Researcher: This site on tRNA-specific adenosine deaminase from Bacillota mixes acidic side chains, hydrophobic patches and exposed backbone. A binder has to cover the greasy parts while giving the polar groups partners to replace the water they lose.

The target is: MHFSDEQNENFMQMALDQAKIAQSYGEVPIGCTIIDNRTSEIISVGYNEREETQNAIKHAEIIAIENACAKIGSWRLEHMSLYVTLEPCPMCAGAIINSRVEEVIFGAYDPKAGSVGSINNLFEETKYNHQPDFVGGILADDSASLLQNFFREIRRKK

The starting minibinder is: QDEYARAFNKLSPKDQKKYGRPYRILRDFLRWARKKLSRGGELSKRMKRFYEKAKREFEEALAAAQ

In silico complex, binder last:
Amino acid sequence: MHFSDEQNENFMQMALDQAKIAQSYGEVPIGCTIIDNRTSEIISVGYNEREETQNAIKHAEIIAIENACAKIGSWRLEHMSLYVTLEPCPMCAGAIINSRVEEVIFGAYDPKAGSVGSINNLFEETKYNHQPDFVGGILADDSASLLQNFFREIRRKK
Amino acid sequence: QDEYARAFNKLSPKDQKKYGRPYRILRDFLRWARKKLSRGGELSKRMKRFYEKAKREFEEALAAAQ
């Protein structure tokens, strides 16, 4: 809501560029970028690091949130928009809520684990302290193609 | 949106559970799009394509429920 469609696509493309870095390391290609709504500046980026770290919680969103909090010196990411290439899972949706992120923009929907429309929607639960604004489908075909190519490559090597 | 909600609400509880995801995706996109349009914005060609895909998937779900 804070940015034009062109800006949203540009910031999602930056998240896709992070996803490509993950892919180059053999990770599932998921990327994330956090933007300050007031300045339009990039606060942090992150890409999936589960295999590199052997740590199940090292999703792109978690890394981007950690980096943003470290950069600004606060756990509160108010006035921030988070761009992620794949619909947040329950863990990442919870981290987004806890960090008070104002708006979430995501690419492809995730029927397996997605908690912002696919399985359920944690951002619609009014009993939580915070409900981010959200939209999915931004550069969704690009995000989906990257994932499909990754899993096709994994299957080919088998 | 009201049209899609009415169609979804006519489905049995079992079919609402089975076909809930296509409905939620379409509903959420339209909510966002209406807010954007009410503020003088426009949808990009890519977003219009996403809308048409989401709409088609929901209409297929409605047809499958019959």
């Amino acid at each position: 809501m804070h940015f034009s469609d062109e800006q949203n696509e540009n910031f999602m493309q930056m998240a896709l560029d992070q996803a490509k870095i993950a892919q180059s390391y053999g990770e599932v290609p998921i990327g994330c970028t956090i933007i300050d709504n007031r300045t339009s500046e990039i606060i942090s980026v992150g890409y999936n690091e589960r295999e590199e770290t052997q740590n199940a919680i090292k999703h792109a969103e978690i890394i981007a949130i950690e980096n943003a909090c470290a950069k600004i010196g606060s756990w509160r990411l108010e006035h921030m928009s988070l761009y992620v290439t794949l619909e947040p899972c329950p863990m990442c949706a919870g981290a987004i809520i806890n960090s008070r992120v104002e708006e979430v923009i995501f690419g492809a929907y995730d029927p397996k684990a997605g908690s912002v429309g696919s399985i359920n929607n944690l951002f619609e639960e009014t009993k939580y302290n915070h409900q981010p604004d959200f939209v999915g489908g931004i550069l969704a075909d690009d995000s989906a193609s990257l994932l499909q190519n990754f899993f096709r490559e994994i299957r080919r090597k088998k | 949106q009201d049209e899609y909600a009415r169609a979804f609400n006519k489905l049995s509880p079992k079919d609402q559970k089975k076909y809930g995801r296509p409905y939620r995706i379409l509903r959420d996109f339209l909510r966002w799009a209406r807010k954007k349009l009410s503020r003088g914005g426009e949808l990009s060609k890519r977003m219009k394509r996403f809308y048409e895909k989401a709409k088609r998937e929901f209409e297929e779900a409605l047809a499958a429920a019959q």

Modeller: Every complex here is a computed model, so the outcomes drawn from them are predictions, not measurements. The binder engages through its second helix, its third helix and the loop between them.

Researcher: Take the binder with isoleucine in place of Arg21, leucine in place of Ile25, threonine in place of Asp28 and alanine in place of Leu43.

Modeller: That is predicted to impair binding severely. In the second helix, Arg21 lies against the target's Pro111 and hydrogen-bonds to its Ser118, while Ile25 and Asp28 rest on the target's Tyr109 and Phe134. Isoleucine cannot make that bond, but with no reliable pose, the cause stays open. The starting design remains the parent sequence, the best so far, against which each variant is judged.

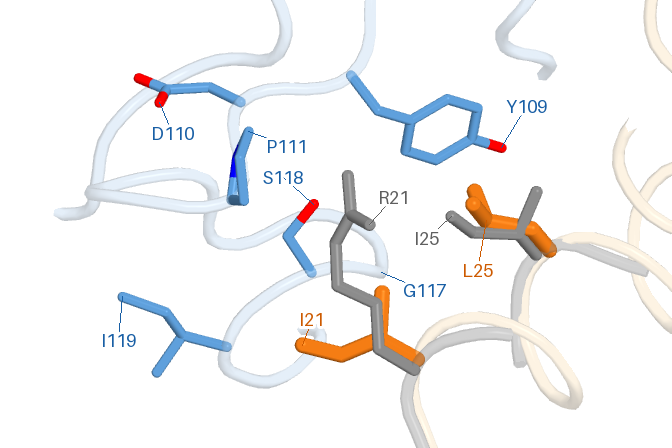
Isoleucine in place of Arg21 and leucine in place of Ile25, overlaid on the parent's pose near target Tyr109, Pro111 and Ser118, with old side chains gray, new ones orange and target residues blue. Here and below, any dashes link polar atoms that lie close in one sampled model; only those that persist from model to model count as bonds in the text.

Researcher: What about glutamine in place of Arg21, lysine in place of Arg24, tyrosine in place of Arg27 and lysine in place of Arg31?

Modeller: The modelled interface deteriorates sharply, and the binder's placement becomes uncertain. Arg24 normally hydrogen-bonds to the target's backbone at Gly117 and Ser118, and Arg31 forms a salt bridge with the target's Glu124. Lysine keeps the charge but lacks arginine's broad fan of hydrogen-bond donors, which may matter here.

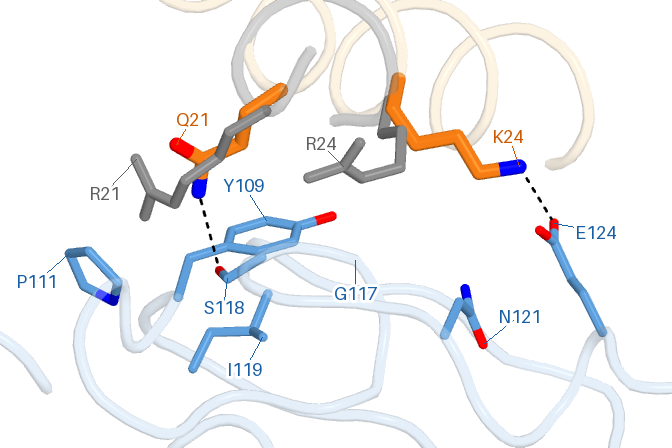
Glutamine in place of Arg21 and lysine in place of Arg24, near target Pro111, Gly117 and Ser118.

Researcher: And leucine in place of Arg21, valine in place of Ile25, methionine in place of Arg31 and glutamate in place of Lys53?

Modeller: These are expected to reduce affinity greatly, and no dependable pose emerges. Leucine and methionine cannot reproduce the arginines' polar links to the target's Ser118 and Glu124, and valine offers its Tyr109 less surface. Any of these could contribute.

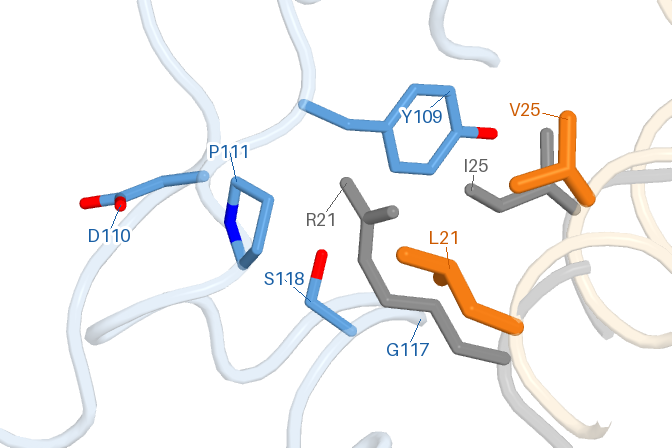
Leucine in place of Arg21 and valine in place of Ile25, near target Tyr109, Pro111 and Ser118.

Researcher: How does aspartate in place of Ser44 fare, with glutamine in place of Lys53?

Modeller: The pair is predicted to impair binding. Ser44, in the binder's loop, hydrogen-bonds to the target's Glu9 and, through its backbone, to Asp5. Aspartate would bring negative charge to those acids, while Lys53 only grazes the target's Asp141. Repulsion is plausible, though the pose is too uncertain to show it.

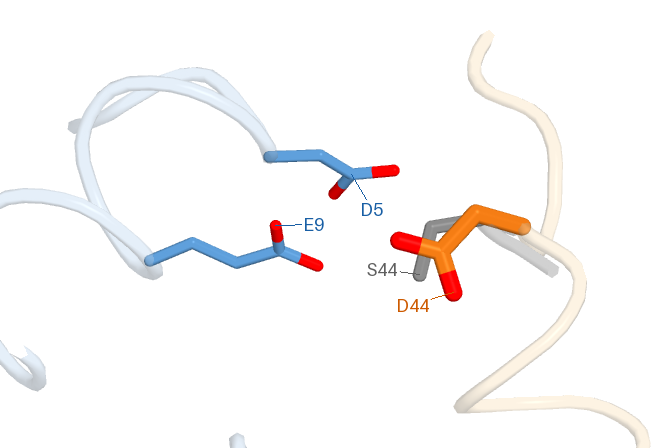
Aspartate in place of Ser44, near target Asp5 and Glu9.

Researcher: Suppose we have asparagine in place of Asp2 and arginine in place of Met47.

Modeller: The modelled interface improves greatly. Met47, in the third helix, sits against the target's Ile138. Arginine keeps that contact and adds a hydrogen bond to the target's Gly136 backbone, as suits a long chain with a polar tip. The binder's Arg24 and Arg39 also gain bonds to the target's backbone, at Ile119 and Met1 respectively. Position 2 has no steady contact either way, so Arg47 is the likelier cause, although it is not isolated. This becomes the parent sequence.

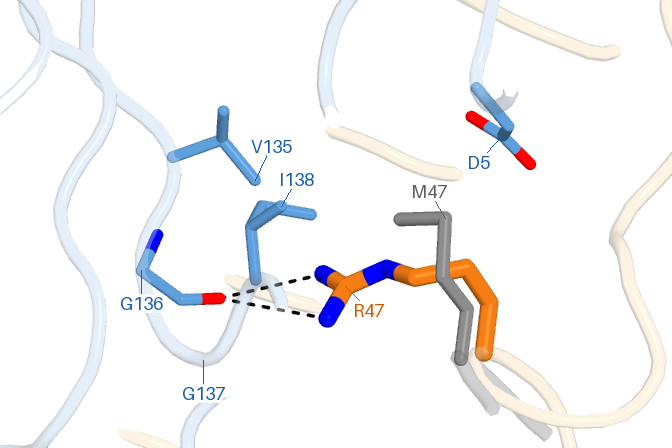
Arginine in place of Met47, near target Gly136 and Ile138.

Researcher: What follows from histidine in place of Arg21 and methionine in place of Arg31?

Modeller: A large reduction in affinity is expected, with no trustworthy pose. Histidine is shorter and usually neutral, so it may not span the target's Pro111 and Ser118 as arginine does. Methionine cannot pair with the charge on the target's Glu124.

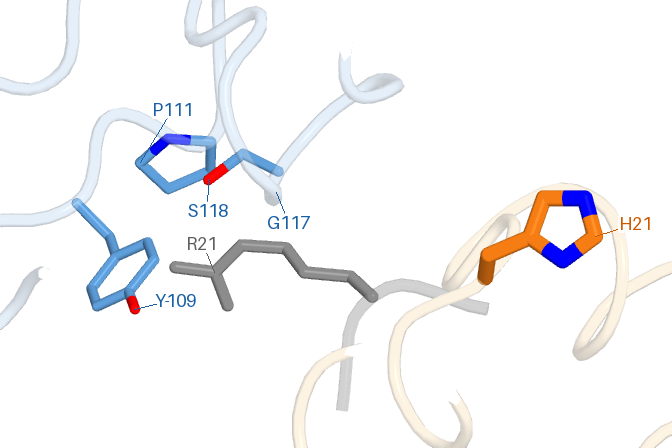
Histidine in place of Arg21, overlaid on the parent's pose near target Pro111 and Ser118.

Researcher: Consider glutamine in place of Arg21 with threonine in place of Arg47.

Modeller: This variant is predicted to impair binding substantially. Gln21 still hydrogen-bonds to the target's Ser118 but leaves Pro111. Thr47 bonds to the target's Asp5, giving up Gly136 and Ile138. The binder's Lys36 loses its salt bridge to Asp5, and Arg24 its bond to the target's Ile119. New hydrogen bonds from Lys36 and Ser44 apparently cannot compensate.

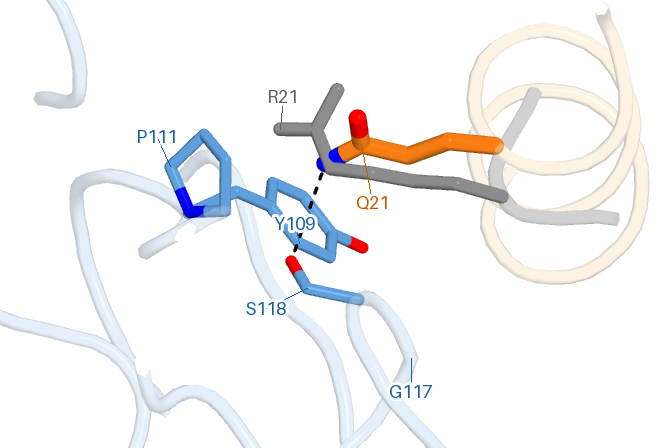
Glutamine in place of Arg21, near target Pro111 and Ser118.

Researcher: And tyrosine in place of Arg21, with histidine in place of Arg27?

Modeller: Again the modelled interface deteriorates markedly, leaving the docking unresolved. In this parent sequence Arg27 forms a salt bridge with the target's Glu124, which histidine would struggle to keep. Tyrosine's rigid ring may also fit poorly where arginine lies along the target's Pro111.

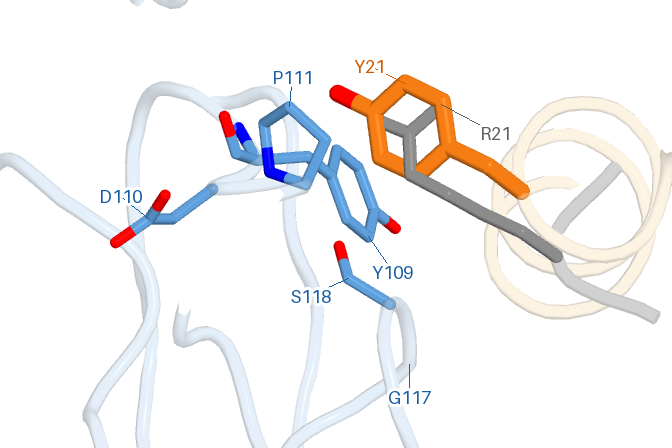
Tyrosine in place of Arg21, near target Tyr109, Pro111 and Ser118.

Researcher: What does phenylalanine in place of Ile25 do, alongside glutamate in place of Trp32?

Modeller: They are expected to reduce affinity considerably. Trp32 covers the target's Met1 and Val135, so glutamate would put a charge on a hydrophobic patch. Phenylalanine might crowd the target's Tyr109. Both are inferences, as the variant has no credible pose.

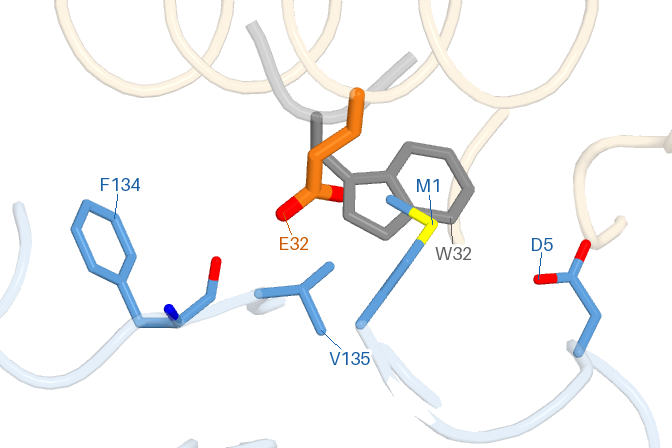
Glutamate in place of Trp32, overlaid on the parent's pose near target Met1, Asp5 and Val135.

Researcher: How about leucine in place of both Asp28 and Arg31?

Modeller: That is predicted to impair binding heavily, with no settled pose. Asp28 touches the target's Phe134 and sits near the like charge of its Glu124. Leucine would remove that repulsion, but the other replacement removes Arg31's salt bridge to the same glutamate, possibly leaving it against a greasy surface.

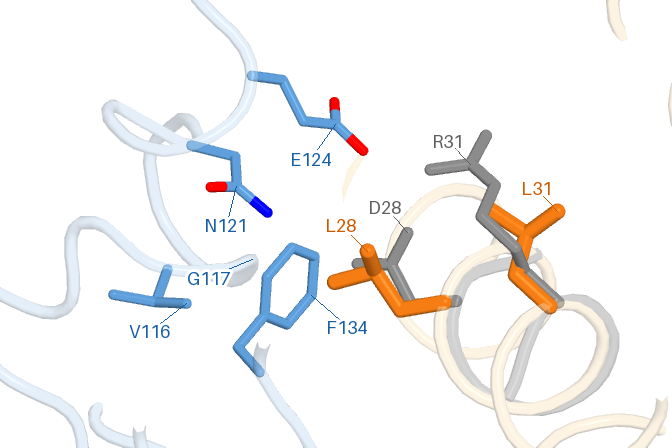
Leucine in place of Asp28 and Arg31, overlaid on the parent's pose near target Glu124 and Phe134.

Researcher: Take tryptophan in place of Arg24 and phenylalanine in place of Arg39.

Modeller: The modelled interface deteriorates badly, and the binder cannot be placed with confidence. Both arginines bond to target backbone, Arg24 along Gly117 to Ile119 and Arg39 at Met1. Backbone carbonyls need donors, and these bulky rings probably supply them poorly or not at all.

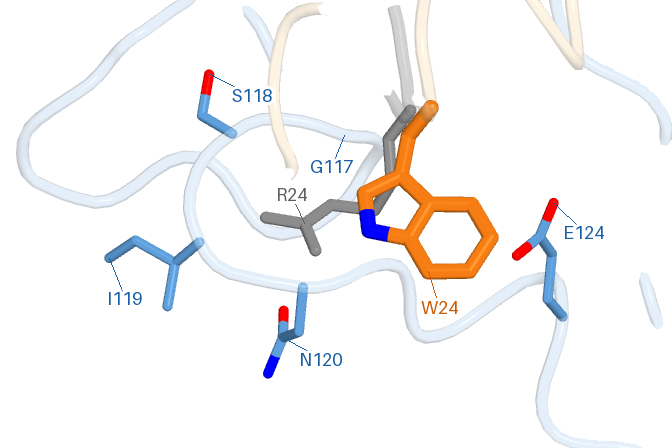
Tryptophan in place of Arg24, overlaid on the parent's pose near target Gly117, Ser118 and Ile119.

Researcher: What of aspartate in place of Arg21 and leucine in place of Lys35?

Modeller: Expect them to reduce affinity steeply. Aspartate shortens the side chain facing the target's Pro111 and Ser118 and reverses its charge. Lys35 touches the target's Met1 and pairs with its Asp133, and leucine could manage only the former. No firm pose shows what remains.

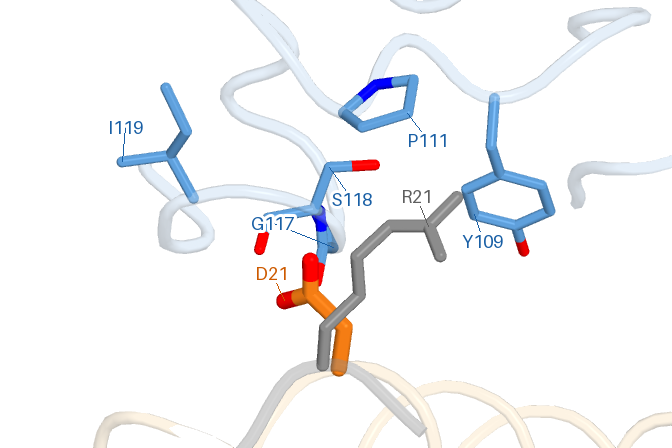
Aspartate in place of Arg21, overlaid on the parent's pose near target Pro111 and Ser118.

Researcher: And valine in place of Asp28, with asparagine in place of Leu43?

Modeller: They are predicted to impair binding severely, and the pose is unreliable. The contacts do not explain this well, since valine removes a like charge near the target's Glu124 and Leu43 only skims its Asp5. The binder's own helix or loop may be disturbed.

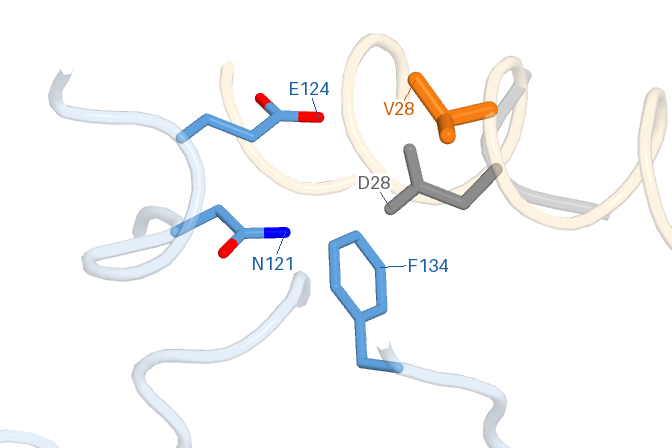
Valine in place of Asp28, overlaid on the parent's pose near target Glu124 and Phe134.

Researcher: Consider asparagine in place of Arg47 and tyrosine in place of Phe50.

Modeller: Here the modelled interface deteriorates greatly, without a convincing pose. Asparagine is probably too short to do Arg47's work at the target's Gly136 and Ile138. Phe50 nestles against the target's Tyr109 and Gly137, where an added hydroxyl might lack room or a partner.

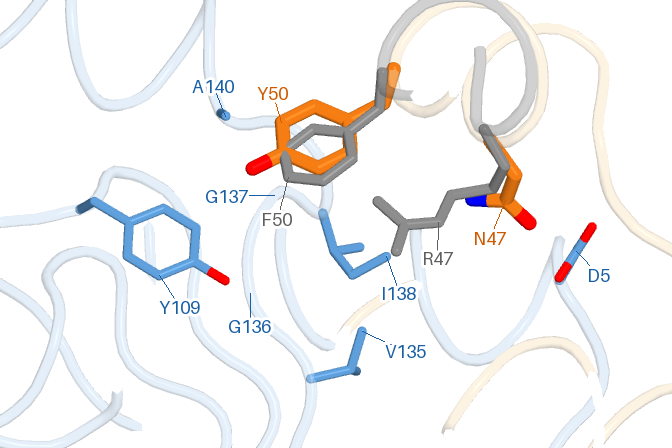
Asparagine in place of Arg47 and tyrosine in place of Phe50, near target Tyr109, Gly136, Gly137 and Ile138.

Researcher: What happens with leucine in place of Arg39 and histidine in place of Phe50?

Modeller: The combination is expected to reduce affinity sharply. Leucine's side chain cannot bond to the target's Met1 backbone, and histidine makes the ring against its Tyr109 and Gly137 more polar. That spot may prefer a nonpolar ring, though the pose is undetermined and Phe50 has not changed alone.

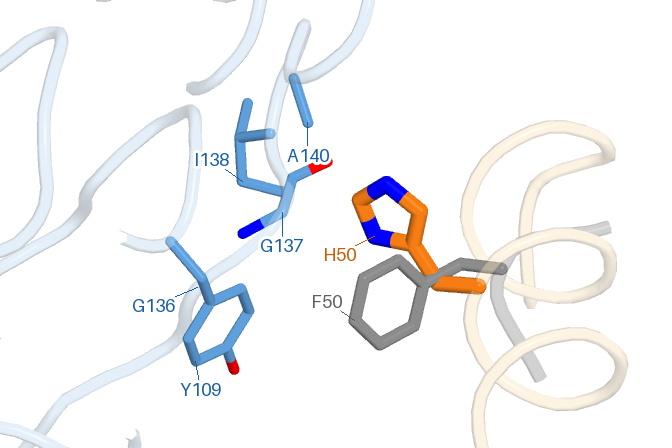
Histidine in place of Phe50, overlaid on the parent's pose near target Tyr109 and Gly137.

Researcher: Now glutamate in place of Asp15, lysine in place of Glu42, tyrosine in place of Arg46 and glutamine in place of Arg47.

Modeller: These are predicted to impair binding greatly, again with no assured pose. Asp15, Glu42 and Arg46 have little or no contact with the target in the parent sequence. Suspicion therefore falls on losing Arg47's hold on the target's Gly136 and Ile138.

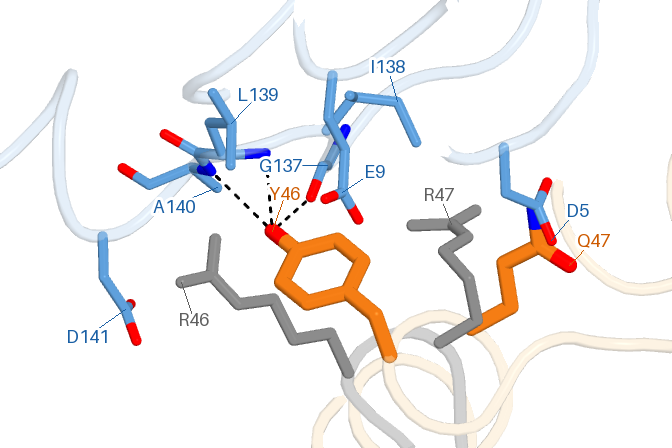
Tyrosine in place of Arg46 and glutamine in place of Arg47, near target Glu9, Ile138 and Leu139.

Researcher: How about tyrosine in place of Trp32 and aspartate in place of Arg46?

Modeller: The modelled interface improves. Tyrosine still covers the target's Met1 and Val135 and adds a hydrogen bond to its Asp5. Where Arg46 only brushes the surface, aspartate settles against the target's Glu9 and Leu139 and bonds to the Leu139 backbone, despite sharing Glu9's charge. The binder's Arg47 gains contact with Asp5 and a bond to the target's Gly137 backbone, and Ser44 bonds to Glu9. These gains seem to outweigh losing Arg24's link to target Ile119 and Lys35's salt bridge to target Asp133. Both replacements enter the parent sequence, their shares unknown.

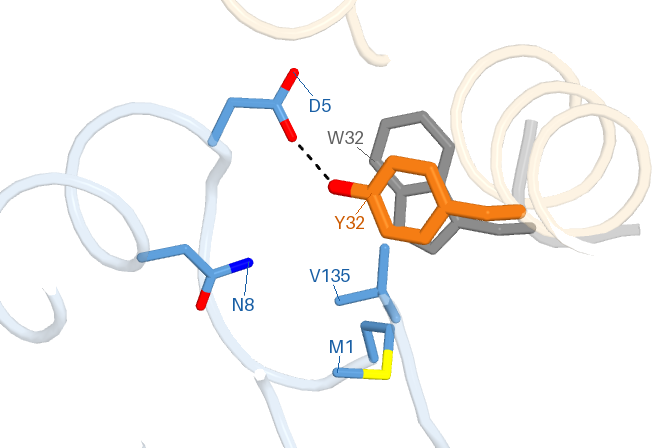
Tyrosine in place of Trp32, near target Met1, Asp5 and Val135.

Researcher: And arginine in place of Lys35, lysine in place of Leu37, glutamate in place of Gly41 and alanine in place of Tyr51?

Modeller: Together they are expected to enhance affinity. Lys35 now scarcely reaches the target's Asp133, whereas the longer arginine forms a salt bridge with it and lies against the target's Met1. The binder's Lys36 also meets Met1, though Lys53 loses a salt bridge to the target's Asp141. The other replacements make no steady contact but could act through the binder's fold, so Arg35 cannot take sole credit. All four carry forward.

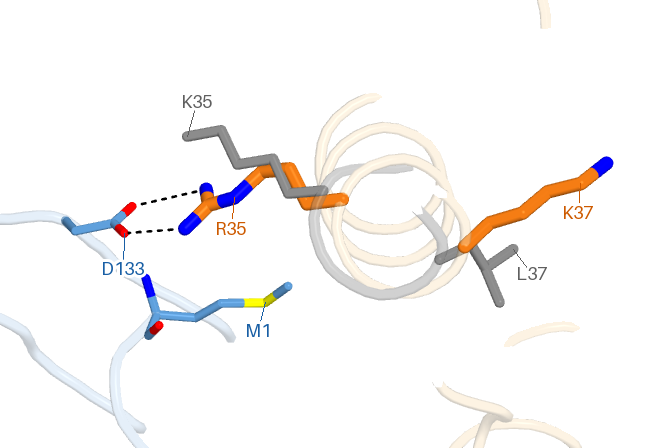
Arginine in place of Lys35 and lysine in place of Leu37, with target Met1 and Asp133.

Researcher: What about lysine in place of Arg21, asparagine in place of Arg24, proline in place of Arg39 and valine in place of Asp46?

Modeller: That is predicted to impair binding drastically, and no clear pose survives. Each old residue hydrogen-bonds to the target, respectively at Ser118, the Gly117 to Ser118 backbone, Met1 and Leu139. All those links are at risk, and proline may also distort the second helix.

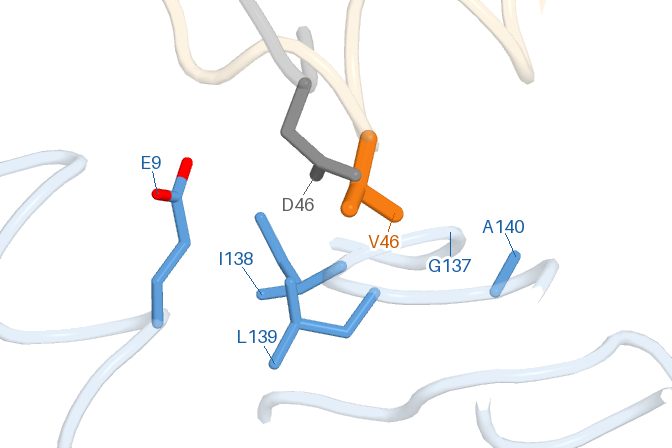
Valine in place of Asp46, overlaid on the parent's pose near target Glu9 and Leu139.

Researcher: Which design comes out best overall?

Modeller: The parent sequence carrying Asn2, Tyr32, Arg35, Lys37, Glu41, Asp46, Arg47 and Ala51. It has a confidently modelled interface and is expected to enhance affinity greatly over the start.

Its sequence is: QNEYARAFNKLSPKDQKKYGRPYRILRDFLRYARRKKSRGEELSKDRKRFAEKAKREFEEALAAAQ

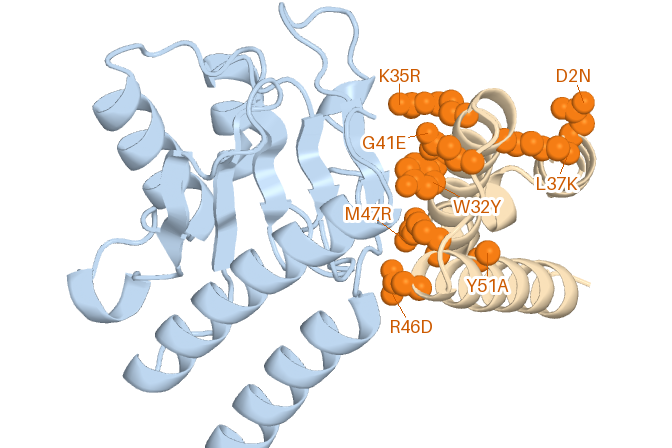
The final complex, with the target pale blue, the binder pale orange and side chains that differ from the start as orange spheres.

Researcher: So what does this target want from a binder?

Modeller: The predictions favor arginines that reach its backbone and polar groups: binder position 21 at target Pro111 and Ser118, 24 at Gly117 and Ser118, 39 at Met1, and 47 at Gly136 to Ile138. They favor positive partners for its acids, with Arg27 and Arg31 at Glu124, Arg35 at Asp133 and Lys36 at Asp5. The binder's Ile25 and Phe50 supply nonpolar cover for target Tyr109, and Tyr32 covers Met1 and Val135 while bonding to Asp5. Small polar residues suit the region around target Glu9, namely Ser44 and Asp46.

They disfavor shortening those arginines or making them hydrophobic, putting an acid at 32 or 44, and making the ring at 50 more polar. Like charges need not be removed on sight, since Asp28 and Asp46 both remain beside target glutamates. Because replacements always come in groups here, each preference is an inference.